Student: Which surface does this minibinder cover on its target, a (2Fe-2S)-binding protein from Actinomycetes?

The target sequence is: MAEMKVAADVDIKWVEVPEAQDIWEGDIVDAEVEGEQVIIVHHLDGTYAAFQGLCPHQEVLLADGTWDEITCVLACPGHLWEFDMQAGNGINPKGSTLYRYQVEENDGVIRVGIPQDGQTHYLKSYES

The 64-residue starting binder is: NFMTLAEFFRRYVPYMDEREYRRRLRRYIRRRMAAGLSEAEGQELYRQGARLLLEELRRRRAAQ

The predicted pose of the binder on its target:
Amino acid sequence: MAEMKVAADVDIKWVEVPEAQDIWEGDIVDAEVEGEQVIIVHHLDGTYAAFQGLCPHQEVLLADGTWDEITCVLACPGHLWEFDMQAGNGINPKGSTLYRYQVEENDGVIRVGIPQDGQTHYLKSYES
Amino acid sequence: NFMTLAEFFRRYVPYMDEREYRRRLRRYIRRRMAAGLSEAEGQELYRQGARLLLEELRRRRAAQ
């Protein structure tokens, strides 16, 4: 059952992401979706989550990082910043957040919702 | 015949990033599934191959 998002006035463009098709539980993959770099996680409980795929510290691909599917922690390959990939929150160091995209799965087809708000959805962190 | 998972890991992990390793692991498993490996066996091989990579990266970090 789709939940209605009452708080948002932004149109969402739903885009199929074939790179995420057939990923196993515990797997991660990235793709460029409508010009945005997206990382998709297939959690062990069968749910999917999608986030900005560029590390907020430096513009490196998070999918090249160290992924622990049991703890849901992803360490960026650049400077080993760690993120909880259930919600996208920085945990070492704290204070950064990965932009979270809506994601849906239906009969093996993965779609990511891209807000049509004219923004890059990249939440740059300026920590040194 | 197919490489074992251990042979796969030894061949690829020294020379590629984690995304490329995972891409090749998926391909390796899908090829084995096309040759008779069950879906459940494929899922288990993926878990084992991904854990081997994680353990190696942690080992390299601890050695520094």
């Amino acid at each position: 059952m789709a939940e209605m998002k009452v708080a948002a006035d932004v149109d969402i463009k739903w885009v199929e992401v074939p790179e995420a098709q057939d990923i196993w539980e515990g797997d991660i993959v990235d793709a460029e979706v409508e010009g945005e770099q997206v990382i998709i996680v297939h959690h062990l409980d069968g749910t999917y989550a999608a986030f900005q795929g560029l590390c907020p510290h430096q513009e490196v691909l998070l999918a090249d990082g160290t992924w622990d599917e049991i703890t849901c922690v992803l360490a960026c390959p650049g400077h080993l910043w760690e993120f909880d990939m259930q919600a996208g929150n920085g945990i070492n160091p704290k204070g950064s957040t990965l932009y979270r995209y809506q994601v849906e799965e239906n009969d093996g087809v993965i779609r990511v919702g891209i807000p049509q708000d004219g923004q890059t959805h990249y939440l740059k962190s300026y920590e040194s | 015949n197919f490489m074992t998972l251990a042979e796969f890991f030894r061949r690829y992990v020294p020379y590629m990033d984690e995304r490329e390793y995972r891409r090749r692991l998926r391909r390796y498993i899908r090829r084995r599934m096309a040759a008779g490996l069950s879906e459940a066996e494929g899922q288990e091989l993926y878990r084992q191959g991904a854990r081997l990579l994680l353990e190696e990266l942690r080992r390299r970090r601890a050695a520094q």

Tutor: It covers an acidic stretch of strands, loops and a short helix, with a loop tryptophan that the binder's second and third helices gather around. Every structure and outcome we discuss is computed, and none comes from measurement.

Student: What does Q43R do in the binder's helix 3?

Tutor: It is predicted to be tolerated, with no real gain, so the starting design remains the incumbent, our best so far. Gln43 rests against target Trp24 and hydrogen-bonds to the backbone of target Glu25. Arginine trades that bond for a salt bridge to Glu25, while binder Arg26 loses contact with Trp24. These changes may cancel.

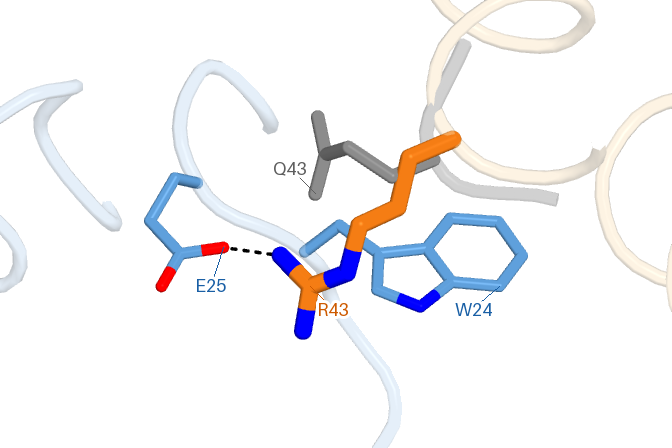
Q43R, with the old side chain in gray, the new one in orange, and target Trp24 and Glu25 in blue. Dashes in these pictures mark polar contacts in a single prediction; the description keeps to bonds found in a majority of the models.

Student: What about I29Q, in helix 2?

Tutor: That mutant scores far below the incumbent. Ile29 lies against target Trp24, whereas with glutamine the model finds no reliable placement for the binder. A polar amide is probably a poor substitute for hydrocarbon beside the indole ring.

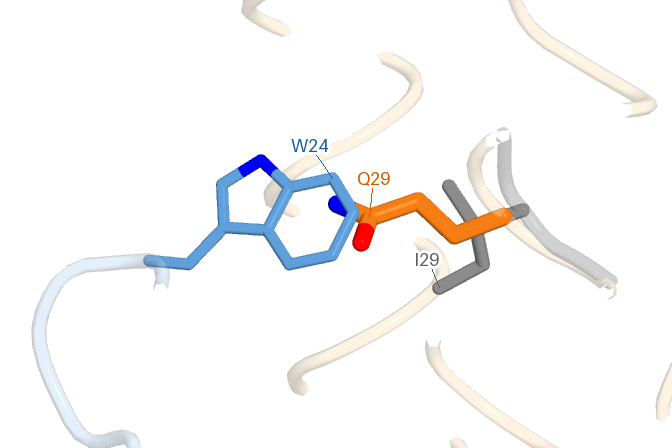
I29Q overlaid on the earlier design's pose, beside target Trp24.

Student: How does R51P fare in helix 3?

Tutor: It is far less likely to bind, by the model. Arg51 forms salt bridges with target Asp68 and Glu69, and the mutant's docking is uncertain. Proline removes the charge and may also distort the helix.

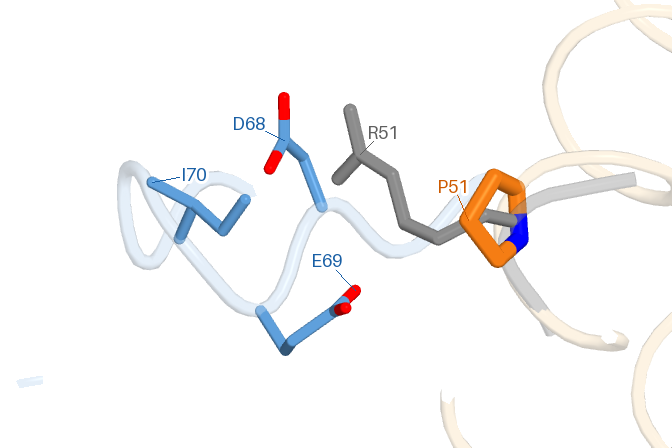
R51P overlaid on the earlier design's pose, near target Asp68, Glu69 and Ile70.

Student: And L54Q, one turn along?

Tutor: Predicted affinity decreases sharply. Leu54 sits against target Asp68, and no dependable complex emerges with glutamine. Even beside an acidic residue, a nonpolar side chain seems useful, perhaps because it fits snugly and shields neighbouring salt bridges from water.

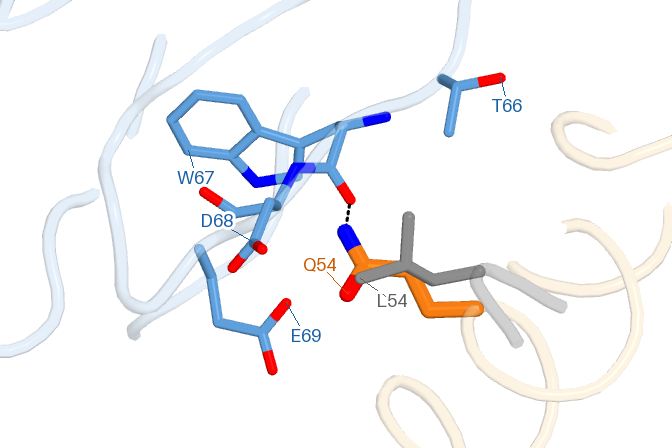
L54Q with target Thr66, Trp67, Asp68 and Glu69.

Student: What happens with D17T, in the loop before helix 2?

Tutor: Predicted affinity increases, and this mutant becomes the incumbent. Asp17 holds a negative charge near target Asp64, while neutral threonine only grazes that residue here. Relief of repulsion is the likely benefit, though binder Arg61 also gains a hydrogen bond to target Thr66.

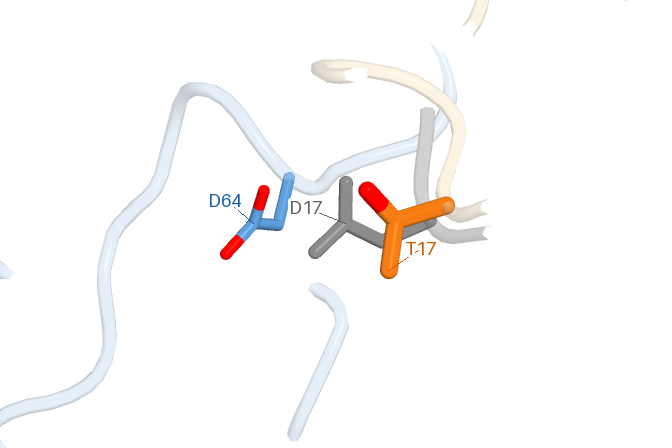
D17T beside target Asp64.

Student: With Thr17 in place, what does I29V do?

Tutor: It scores above the incumbent and is carried forward. Valine keeps the contact with target Trp24. Elsewhere, binder Arg19 settles against target Asp30 and Leu61 and gains a backbone hydrogen bond to Asp64. Considering the glutamine mutant too, position 29 appears to need a nonpolar group, and a smaller one may let the helix seat better.

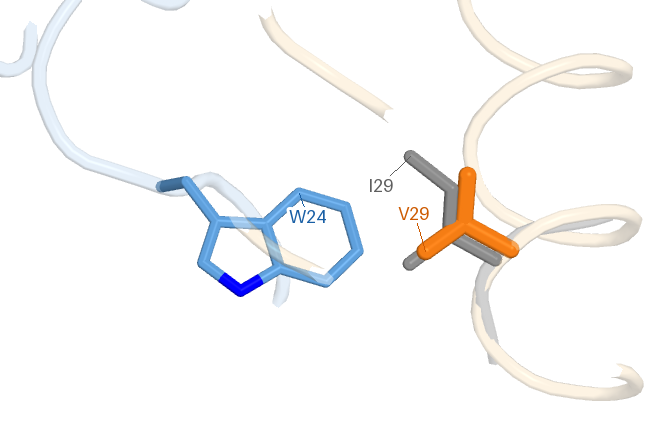
I29V next to target Trp24.

Student: How about R51W?

Tutor: It is predicted to be severely damaging. The salt bridges to target Asp68 and Glu69 disappear, and tryptophan makes no lasting contact in their place. Bulk apparently cannot stand in for positive charge.

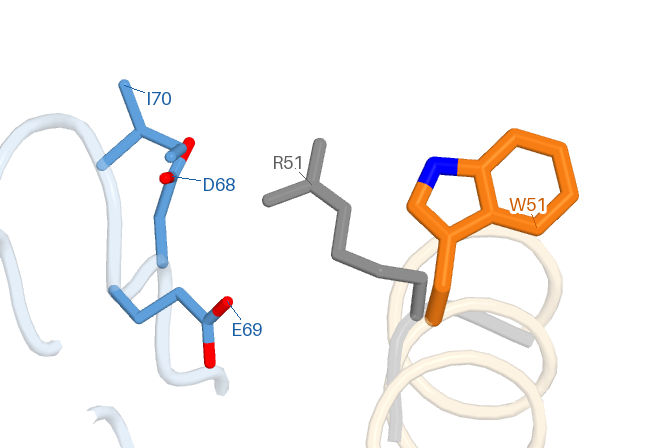
R51W with target Asp68, Glu69 and Ile70.

Student: And R51P on the present incumbent?

Tutor: It again scores far below, losing the same salt bridges and leaving the binding geometry unresolved. Since tryptophan also fares badly, loss of arginine's charge pairing is a plausible common cause, whatever proline does to the helix.

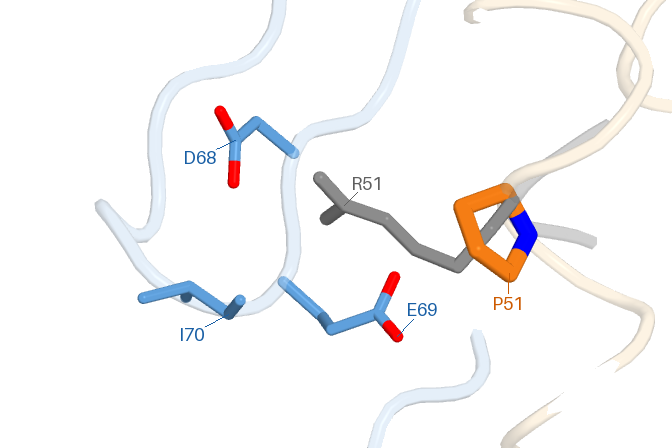
R51P near target Asp68, Glu69 and Ile70.

Student: What does E39I do in helix 3?

Tutor: Predicted affinity decreases steeply. Glu39 hydrogen-bonds to target Trp24, presumably at the indole NH. Isoleucine cannot accept that bond and finds no stable contact. Binder Arg19 also shifts, giving up packing against target Asp30 and Leu61 and forming a salt bridge with Asp64. An acidic side chain can apparently suit this acidic target when it has a specific partner.

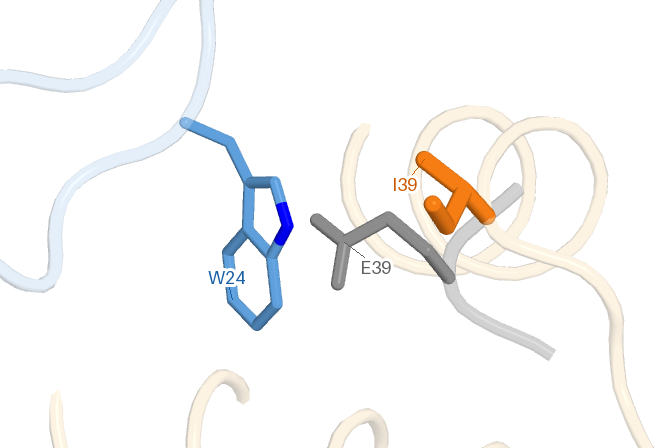
E39I beside target Trp24.

Student: What about E18A, at the start of helix 2?

Tutor: It is predicted to be strongly advantageous, and joins D17T and I29V in the incumbent. Glu18 touches target Asp64, bringing like charges together. Alanine keeps the contact without the charge and suits a helix well. As at position 17, less repulsion is the likely explanation.

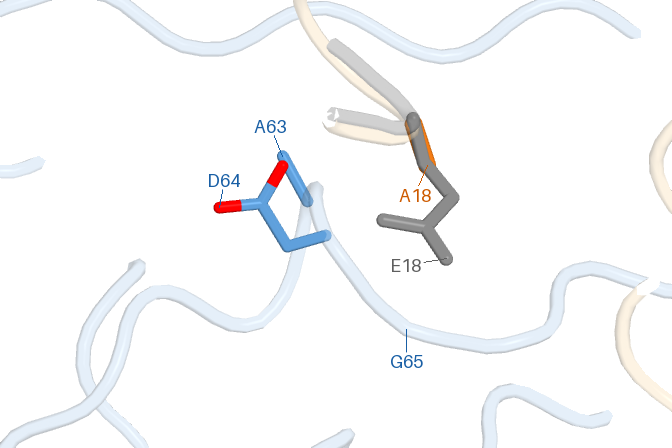
E18A with target Ala63, Asp64 and Gly65.

Student: How does Y46F, in helix 3, compare?

Tutor: It scores about level, so the incumbent keeps Tyr46. Both rings lie against target Trp24 and Asp27, but phenylalanine lacks the hydrogen bond to Asp27. This suggests that the ring matters more than its hydroxyl.

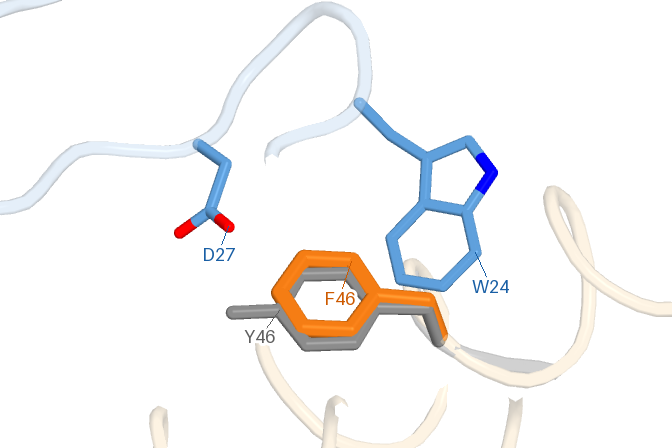
Y46F beside target Trp24 and Asp27.

Student: And R61M, toward the end of that helix?

Tutor: Predicted affinity is essentially unchanged, and the mutation is not kept. In the incumbent, Arg61 touches target Leu80 and forms a salt bridge with Glu82. Methionine contacts target Leu80 and Thr66, so added packing may offset the lost charge pair.

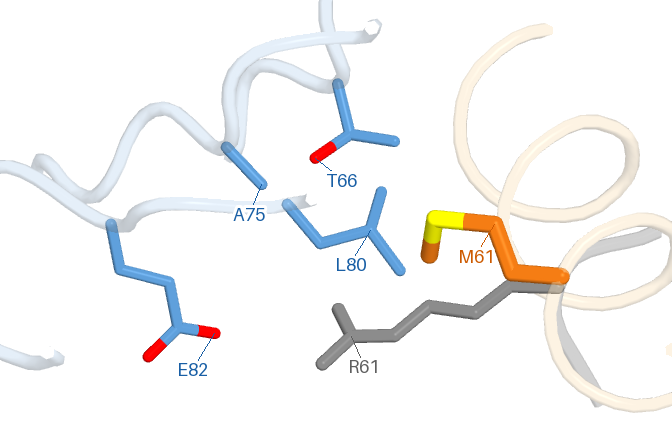
R61M with target Thr66, Ala75, Leu80 and Glu82.

Student: What does the loop mutation Y15R do?

Tutor: The mutant is about as likely to bind, by the model, and the incumbent stands. Neither tyrosine nor arginine engages the target consistently, so the extra positive charge is probably too distant to help.

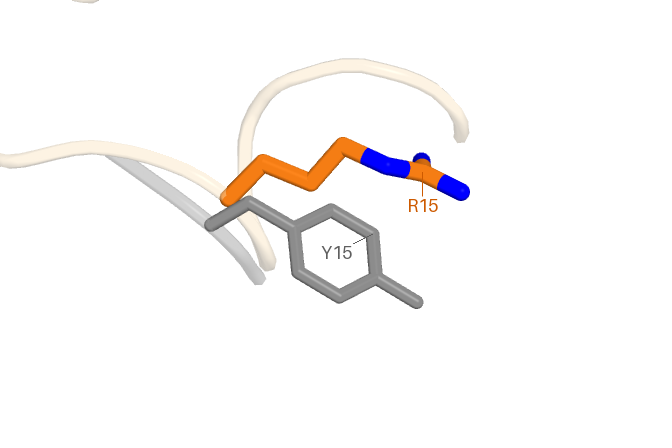
Y15R, with no target residue close enough to be drawn.

Student: What happens with R61W?

Tutor: It is predicted to be tolerated, without displacing the incumbent. Tryptophan loses the salt bridge to target Glu82 but lies against target Pro77 and Leu80. Arginine, methionine and tryptophan all reach Leu80, which may explain why they score alike.

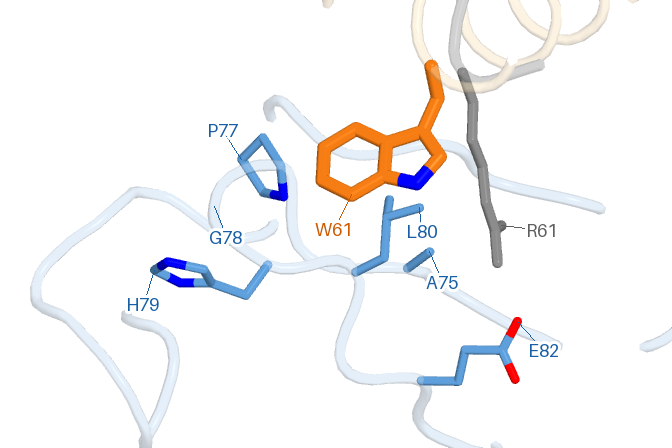
R61W among target Ala75, Pro77, Gly78, His79, Leu80 and Glu82.

Student: How does R22L fare in helix 2?

Tutor: It is much less likely to bind, by the model. Arg22 leans on target Ile28 and hydrogen-bonds to the backbone of target Ala63, while the leucine mutant cannot be placed with confidence. Leucine is shorter and its side chain cannot donate a hydrogen bond, so reach, polarity or charge may be what is missing.

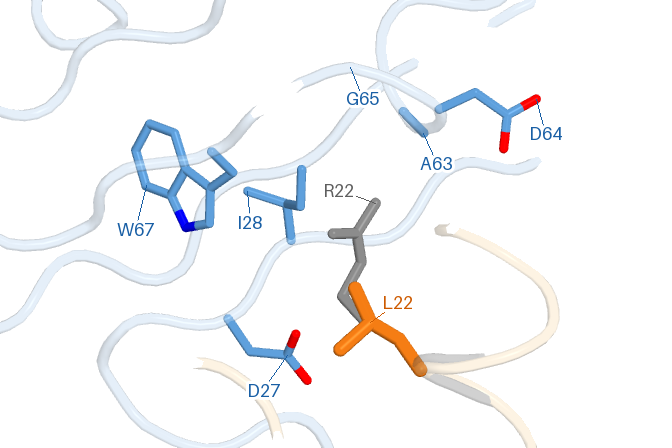
R22L overlaid on the earlier design's pose, with target residues including Ile28, Ala63 and Asp64.

Student: What does Q43R do on this incumbent?

Tutor: It once more scores about the same, so Gln43 stays. Here glutamine only rests against target Trp24. Arginine keeps that contact and adds a salt bridge to target Glu25, and the contacts do not explain why this brings no gain.

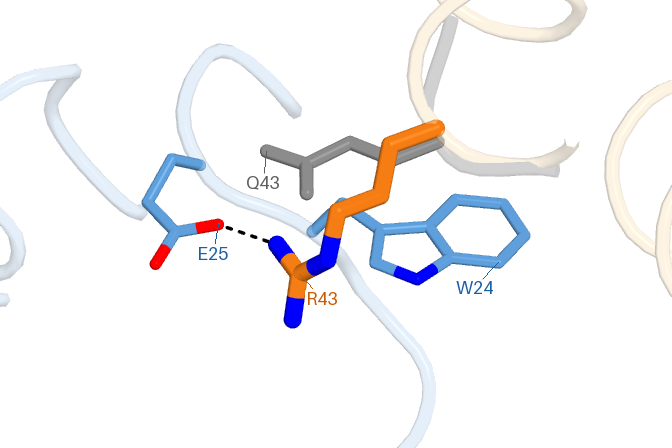
Q43R with target Trp24 and Glu25.

Student: Which design is best overall?

Tutor: The one carrying D17T, I29V and E18A. It scores far above the start and has a confidently modelled interface, in which binder Thr17 now hydrogen-bonds to target Asp64.

Its sequence is: NFMTLAEFFRRYVPYMTAREYRRRLRRYVRRRMAAGLSEAEGQELYRQGARLLLEELRRRRAAQ

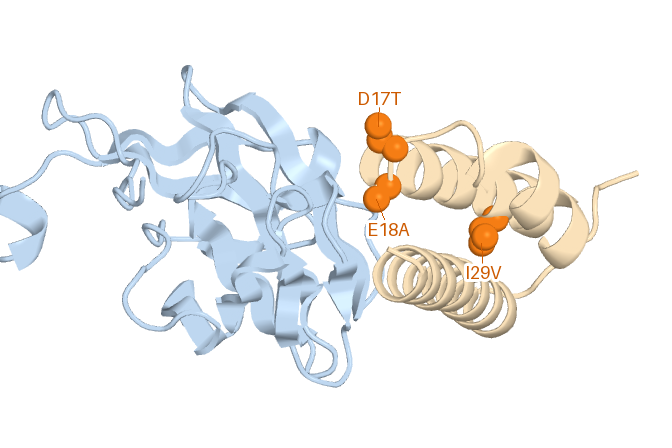
The whole final complex, with the target in pale blue, the binder in pale orange, and side chains that differ from the start as orange spheres.

Student: So what does this target want from a binder?

Tutor: The predictions favor surrounding target Trp24 with a compact nonpolar residue at binder position 29, a hydrogen-bond acceptor at 39 and, probably, an aromatic ring at 46. They favor binder Arg51 and Leu54 against target Asp68, with the arginine also reaching Glu69, and binder Arg22 spanning target Ile28 and Ala63. Near target Asp64, small neutral residues suit binder positions 17 and 18. Binder Arg19, Arg26 and Arg58 also form salt bridges, though no mutant tests them, while positions 15, 43 and 61 accept the substitutions tried.

By the model, the things to avoid are negative charge near target Asp64, glutamine at binder positions 29 or 54, and nonpolar replacements for binder Arg22, Glu39 or Arg51.